# Nanobody mutations against a Geodermatophilus phage integrase domain

The target was the N-terminal SAM-like domain of a phage integrase from Geodermatophilus.

Target sequence: MTVAAWSEQWLAAQTGIKPSTRYRYGSLLRTHVLPLWGRYRLADVTHAEVAAWVASLRSKASAPSTVRQAHRVFSLLLELAVRDGRIPAIRPPAFPCRG

Starting nanobody, numbered sequentially along the chain: QVQLVESGGGVVQPGRSLRLSCAASGSISSIIIMGWYRQAPGKQRELVASIFTRLGGTNYADSVKGRFTISRDNSKNTMYLQMNSLKPEDTAVYYCYAVAARSGSYDYGDFYQYWGQGTQVTVSS

All structures and outcomes here were computed predictions, not measurements.

## Mutant 1: N59E and D107N

As long as N59E and D107N were included, the binder was predicted to outbind the starting design. In CDR2, E59 kept the asparagine's contact with target L36 and added a salt bridge to target K60. In CDR3, residue 107 went from no lasting contact to grazing target P93, and framework Y37 gained packing against target S59. The charge pair seemed the likeliest cause, although neither mutation was tested alone. This mutant became the current lead.

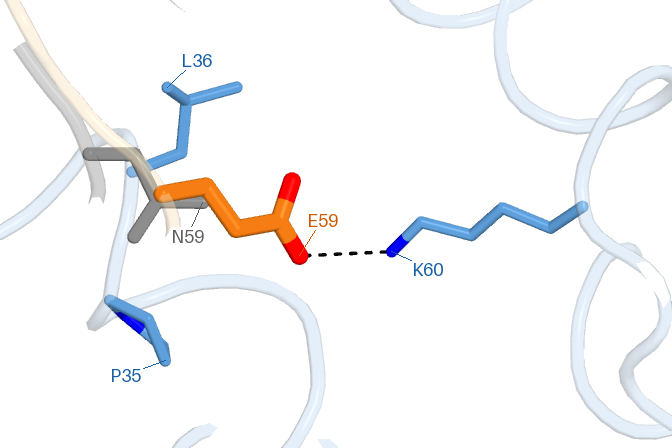
N59E beside target P35, L36 and K60, with the old side chain gray, the new one orange and target residues blue. Throughout, dashed lines are the polar contacts of just the one model drawn; the text goes by what most predictions agree on, which may be fewer bonds.

## Mutant 2: I32N and G57L

The variant with I32N and G57L showed a loss of predicted affinity. I32 in CDR1 had covered target A48, E49 and A52, whereas the polar asparagine reached only A52. In CDR2, L57 settled against target L36 and Y40, which glycine had only brushed, but binder F52 lost its contact with Y40. Poorer nonpolar coverage or crowding in CDR2 could have been responsible. Both mutations were dropped.

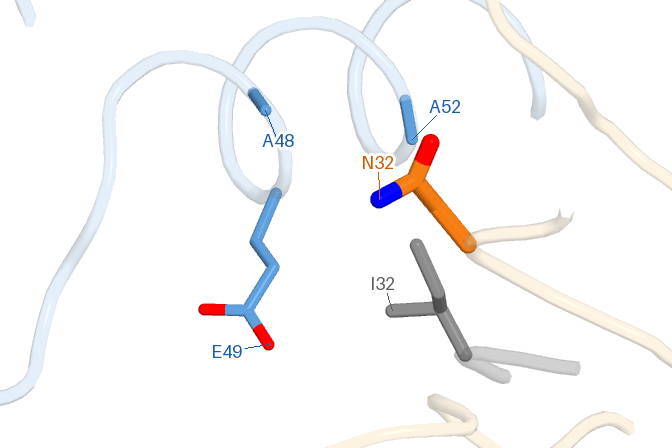
I32N beside target A48, E49 and A52.

## Mutant 3: L55D and F111Y

Following L55D and F111Y, the nanobody was predicted to bind far more weakly. L55 in CDR2 had rested on target Y40 and D44, and F111 in CDR3 on target A51, A52 and A55. The mutant could not be placed reliably, so its contacts were unknown. Repulsion between the new aspartate and target D44 was one possible explanation. The current lead stood.

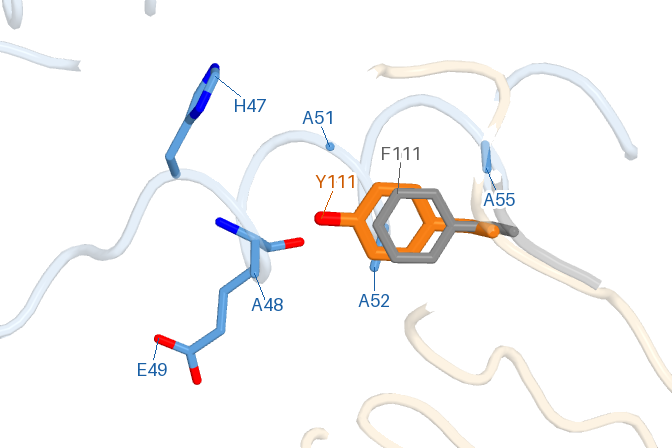
F111Y with nearby target residues, including A51, A52 and A55.

## Mutant 4: Q113A

The modelled interface after Q113A was plausibly far more stable. This CDR3 glutamine had hydrogen-bonded to target S59 and the backbone of target A55, while alanine only skimmed S59. Binder Y108 gained packing on target A51 and H71 and a hydrogen bond to H71, although binder R54 and F111 lost packing on target E49 and A55, respectively. The smaller side chain may have let CDR3 seat Y108 better, outweighing the lost bonds. Q113A joined the current lead.

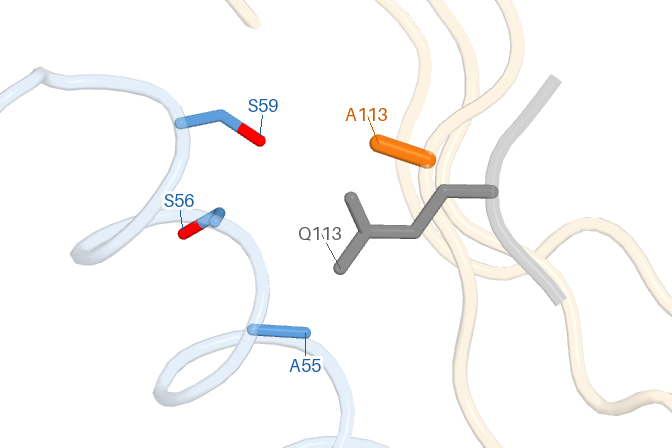
Q113A beside target A55, S56 and S59.

## Mutant 5: R54S and F111Y

With R54S and F111Y, the binder's predicted hold on the target loosened sharply. R54 in CDR2 had formed a salt bridge with target E49 and a hydrogen bond to the backbone of target D44. The short, neutral serine offered only a hydrogen bond to E49. Y111 stayed on target A51 and A52 but lost A48, and binder E59 left target L36. Losing the arginine's charge and reach probably mattered, but that effect was not isolated. Neither mutation was kept.

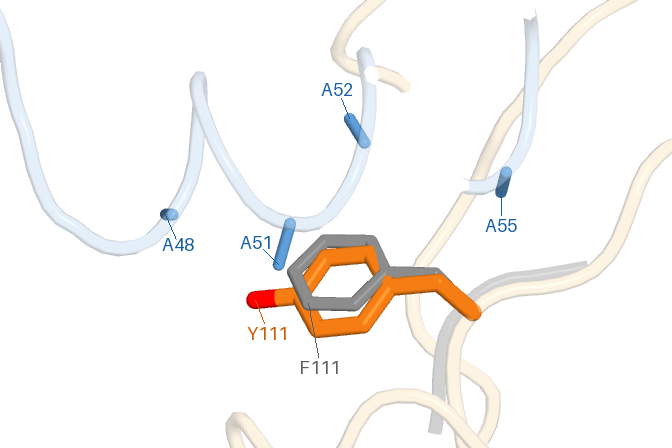
F111Y beside target A48, A51, A52 and A55.

## Mutant 6: E59K and Y97Q

The variant with E59K and Y97Q was expected to bind far less tightly than the current lead. K59 still lay against target P35 and L36, but put a positive charge beside target K60 where the salt bridge had been. In CDR3, Q97 hydrogen-bonded to target S59, which tyrosine had hardly reached, while binder Y37 lost its packing on S59 and its hydrogen bonds to the target backbone at S59 and K60. Both repulsion and the disturbance of Y37 may have contributed. The mutant was discarded.

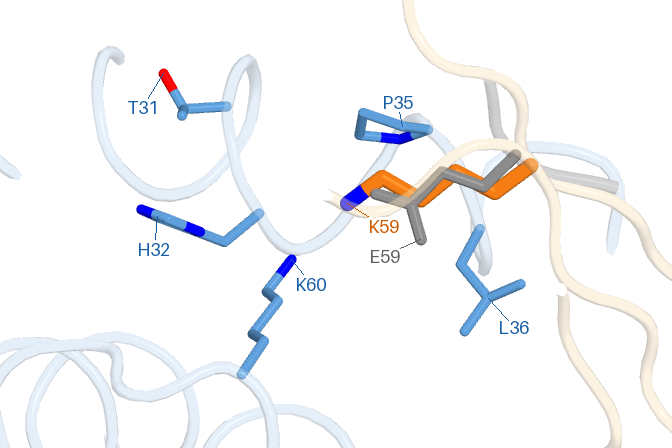
E59K with nearby target residues, including P35, L36 and K60.

## Mutant 7: E59D and F111I

As long as it carried E59D and F111I, the binder was predicted to fall far short of the current lead. No trustworthy pose emerged. Aspartate kept the charge but may have been too short to pair well with target K60, and branched isoleucine may have covered target A48, A51 and A52 less well than a flat ring. Neither was carried forward.

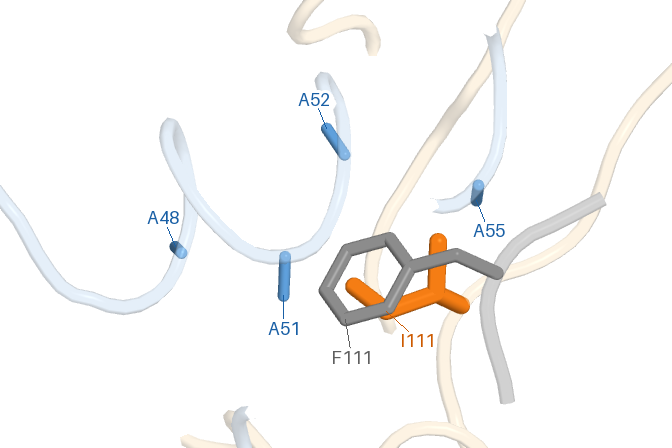
F111I beside target A48, A51, A52 and A55.

## Mutant 8: G109D

For G109D, predicted affinity was about level with the current lead. Neither glycine nor aspartate at this CDR3 position made lasting contact with the target, which probably explained the tolerance. Binder Y37 lost its hydrogen bond to the backbone of target S59 at no evident cost. The current lead retained G109.

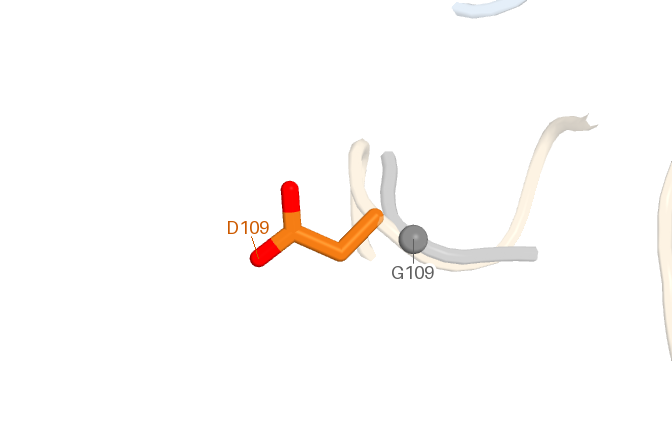
G109D, with no target residue near enough to be drawn.

## Mutant 9: Y108W and F111L

Following Y108W and F111L, computed binding was much weaker. Y108 in CDR3 had nestled among target A51, V54, H71, P93 and A94 and hydrogen-bonded to H71, while F111 covered the neighbouring alanines. The mutant's binding position was uncertain. Tryptophan added bulk and lacked the hydroxyl, and leucine removed a ring, so either might have spoiled the fit. Both were dropped.

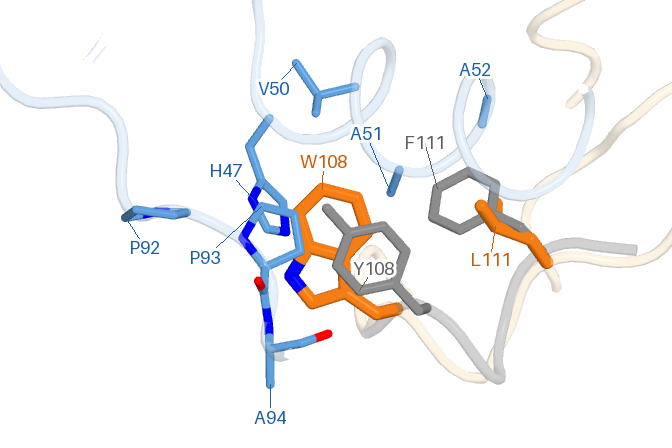
Y108W and F111L laid onto the earlier design's pose, near target residues including A51, A52, P93 and A94.

## Mutant 10: F52M and F111Y

The modelled interface after F52M and F111Y was plausibly as stable as before. In CDR2, methionine preserved the phenylalanine's contacts with target L36, W37, Y40 and E49, suggesting that a flexible hydrophobic chain could replace that ring. Y111 likewise retained target A48, A51 and A52. Its tolerance here pointed toward L55D and R54S as the likelier liabilities in mutants 3 and 5. The current lead was unchanged.

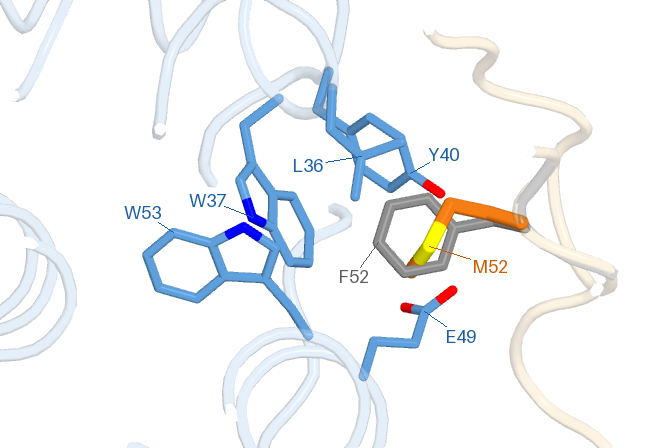
F52M among target L36, W37, Y40, E49 and W53.

## Mutant 11: I32Y and E59N

With I32Y and E59N, the predicted hold on the target was essentially unchanged. Y32 lay on target A48 and A52 but gave up the isoleucine's contact with E49. N59 kept target P35 and L36 and lost the salt bridge to K60. Either that bridge was worth little or the tyrosine compensated for it. The pair was not adopted.

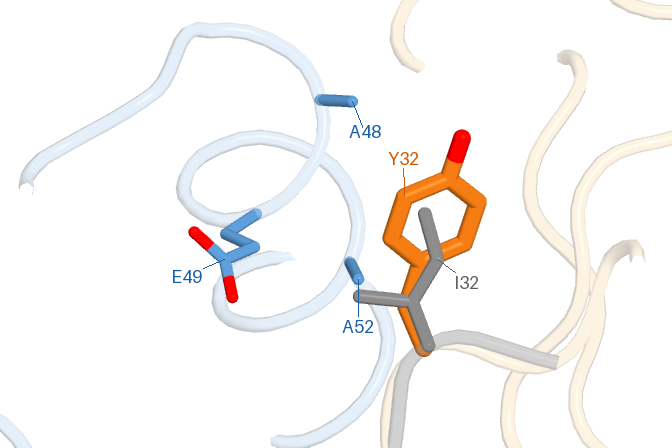
I32Y beside target A48, E49 and A52.

## Mutant 12: G56S and Y108R

The variant with G56S and Y108R was expected to bind much less tightly than the current lead. Its complex could not be modelled with confidence. G56 in CDR2 had only grazed target Y40, whereas Y108 had occupied a largely nonpolar site around target A51, V54 and H71. A charged arginine probably suited that site poorly, though serine could also have strained its own loop. The current lead stood.

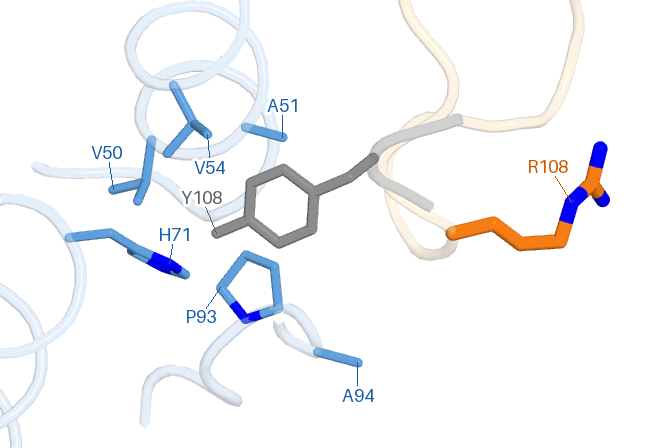
Y108R laid onto the earlier design's pose, near target residues including A51, V54 and H71.

## Mutant 13: F52R

As long as F52R was present, the binder was predicted to underperform the current lead by a wide margin. No dependable pose was found, but the loss belonged to this mutation alone. Phenylalanine and methionine had both fitted against target L36, W37 and Y40, so the likely problem was burying a charge on that hydrophobic patch, even with target E49 nearby. F52 was retained.

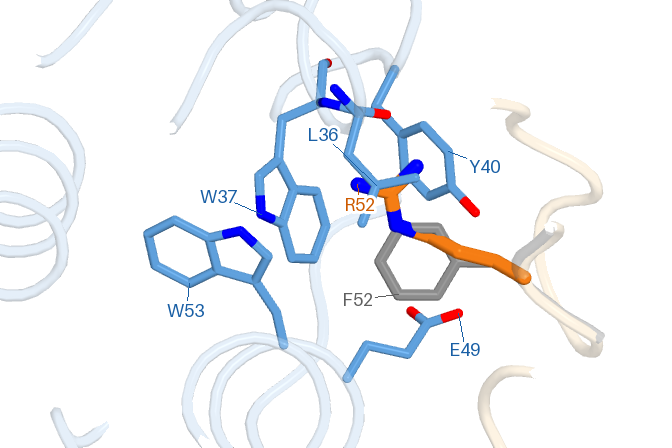
F52R laid onto the earlier design's pose, among target L36, W37, Y40, E49 and W53.

## Mutant 14: I32Y and L55K

The variant with I32Y and L55K showed a gain in predicted affinity. Y32 again covered target A48 and A52, and K55 kept the leucine's contacts with target Y40 and D44. Lysine may have complemented the acidic D44, although no salt bridge appeared, and the tyrosine ring may have suited the small alanines. The contacts did not settle the cause. Both mutations entered the current lead.

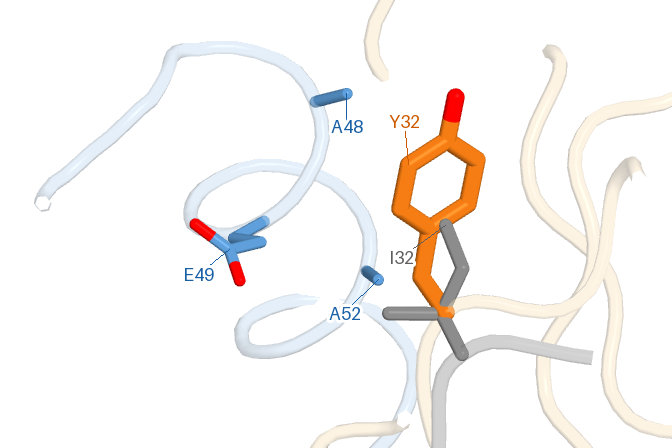
I32Y near target A48, E49 and A52.

## Mutant 15: R54K and Y106W

Following R54K and Y106W, the nanobody was predicted to bind more weakly. Despite its positive charge, K54 scarcely reached target E49 and lost both that salt bridge and the hydrogen bond to target D44. In CDR3, W106 kept target P93 but lost the tyrosine's contact with A48 and its backbone hydrogen bond to H47. Either set of losses could have explained the result, and neither mutation was kept.

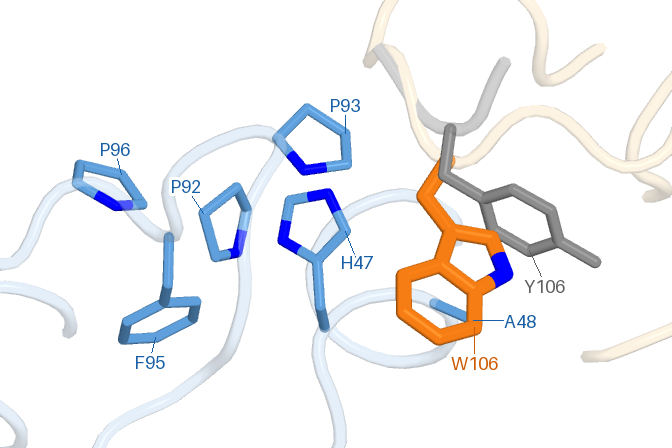
Y106W with nearby target residues, including H47, A48 and P93.

## Mutant 16: I33Y

The modelled interface after I33Y was plausibly far less stable. I33 in CDR1 had sat against target A52 and W53, while tyrosine reached target L36 and S56 instead. Binder F52 gained contact with W53, but binder R54 lost its bonds to target D44 and E49, and framework W115 left target S59. The larger ring seemingly did not fit and shifted the interface. The mutation was dropped.

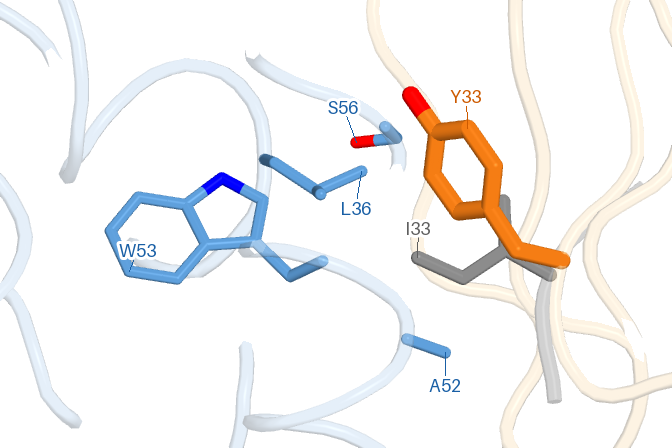
I33Y among target L36, A52, W53 and S56.

## The best design and what the predictions favored

Mutant 14 was the best design, carrying I32Y, L55K, N59E, D107N and Q113A. Its interface was modelled with confidence, and its predicted binding was far better than that of the starting nanobody.

Final sequence: QVQLVESGGGVVQPGRSLRLSCAASGSISSIYIMGWYRQAPGKQRELVASIFTRKGGTEYADSVKGRFTISRDNSKNTMYLQMNSLKPEDTAVYYCYAVAARSGSYNYGDFYAYWGQGTQVTVSS

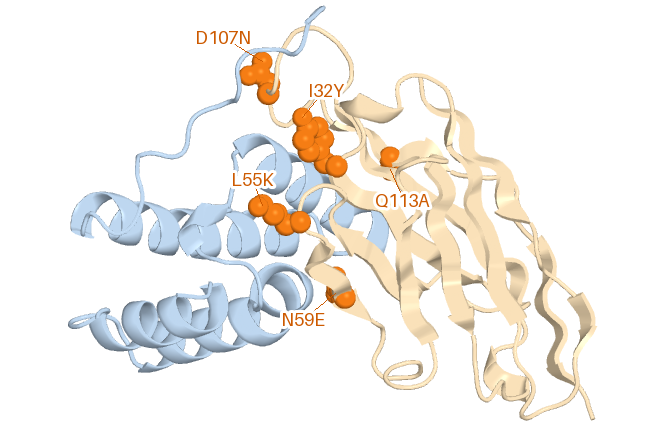
The final complex, with the target pale blue, the binder pale orange and side chains that differ from the start as orange spheres.

The predictions favored nonpolar coverage of the target's alanine-rich helix face at A48, A51 and A52, supplied by binder Y32, a compact I33 and an aromatic ring at 111. Alongside these, they favored binder Y108 hydrogen-bonded to target H71, binder Y106 by target H47 and P93, and phenylalanine or methionine at binder position 52 against target L36, W37 and Y40. Small alanine was strongly preferred to glutamine at binder position 113.

Around this core, the predictions favored complementary charges: binder R54 for target E49 and, less certainly, binder E59 for target K60 and binder K55 near target D44. The clearest things to avoid in the binder were arginine at 52 and a bulky tyrosine at 33. Paired mutations also argued against like charges facing target D44 or K60, and against replacing binder R54 or Y108.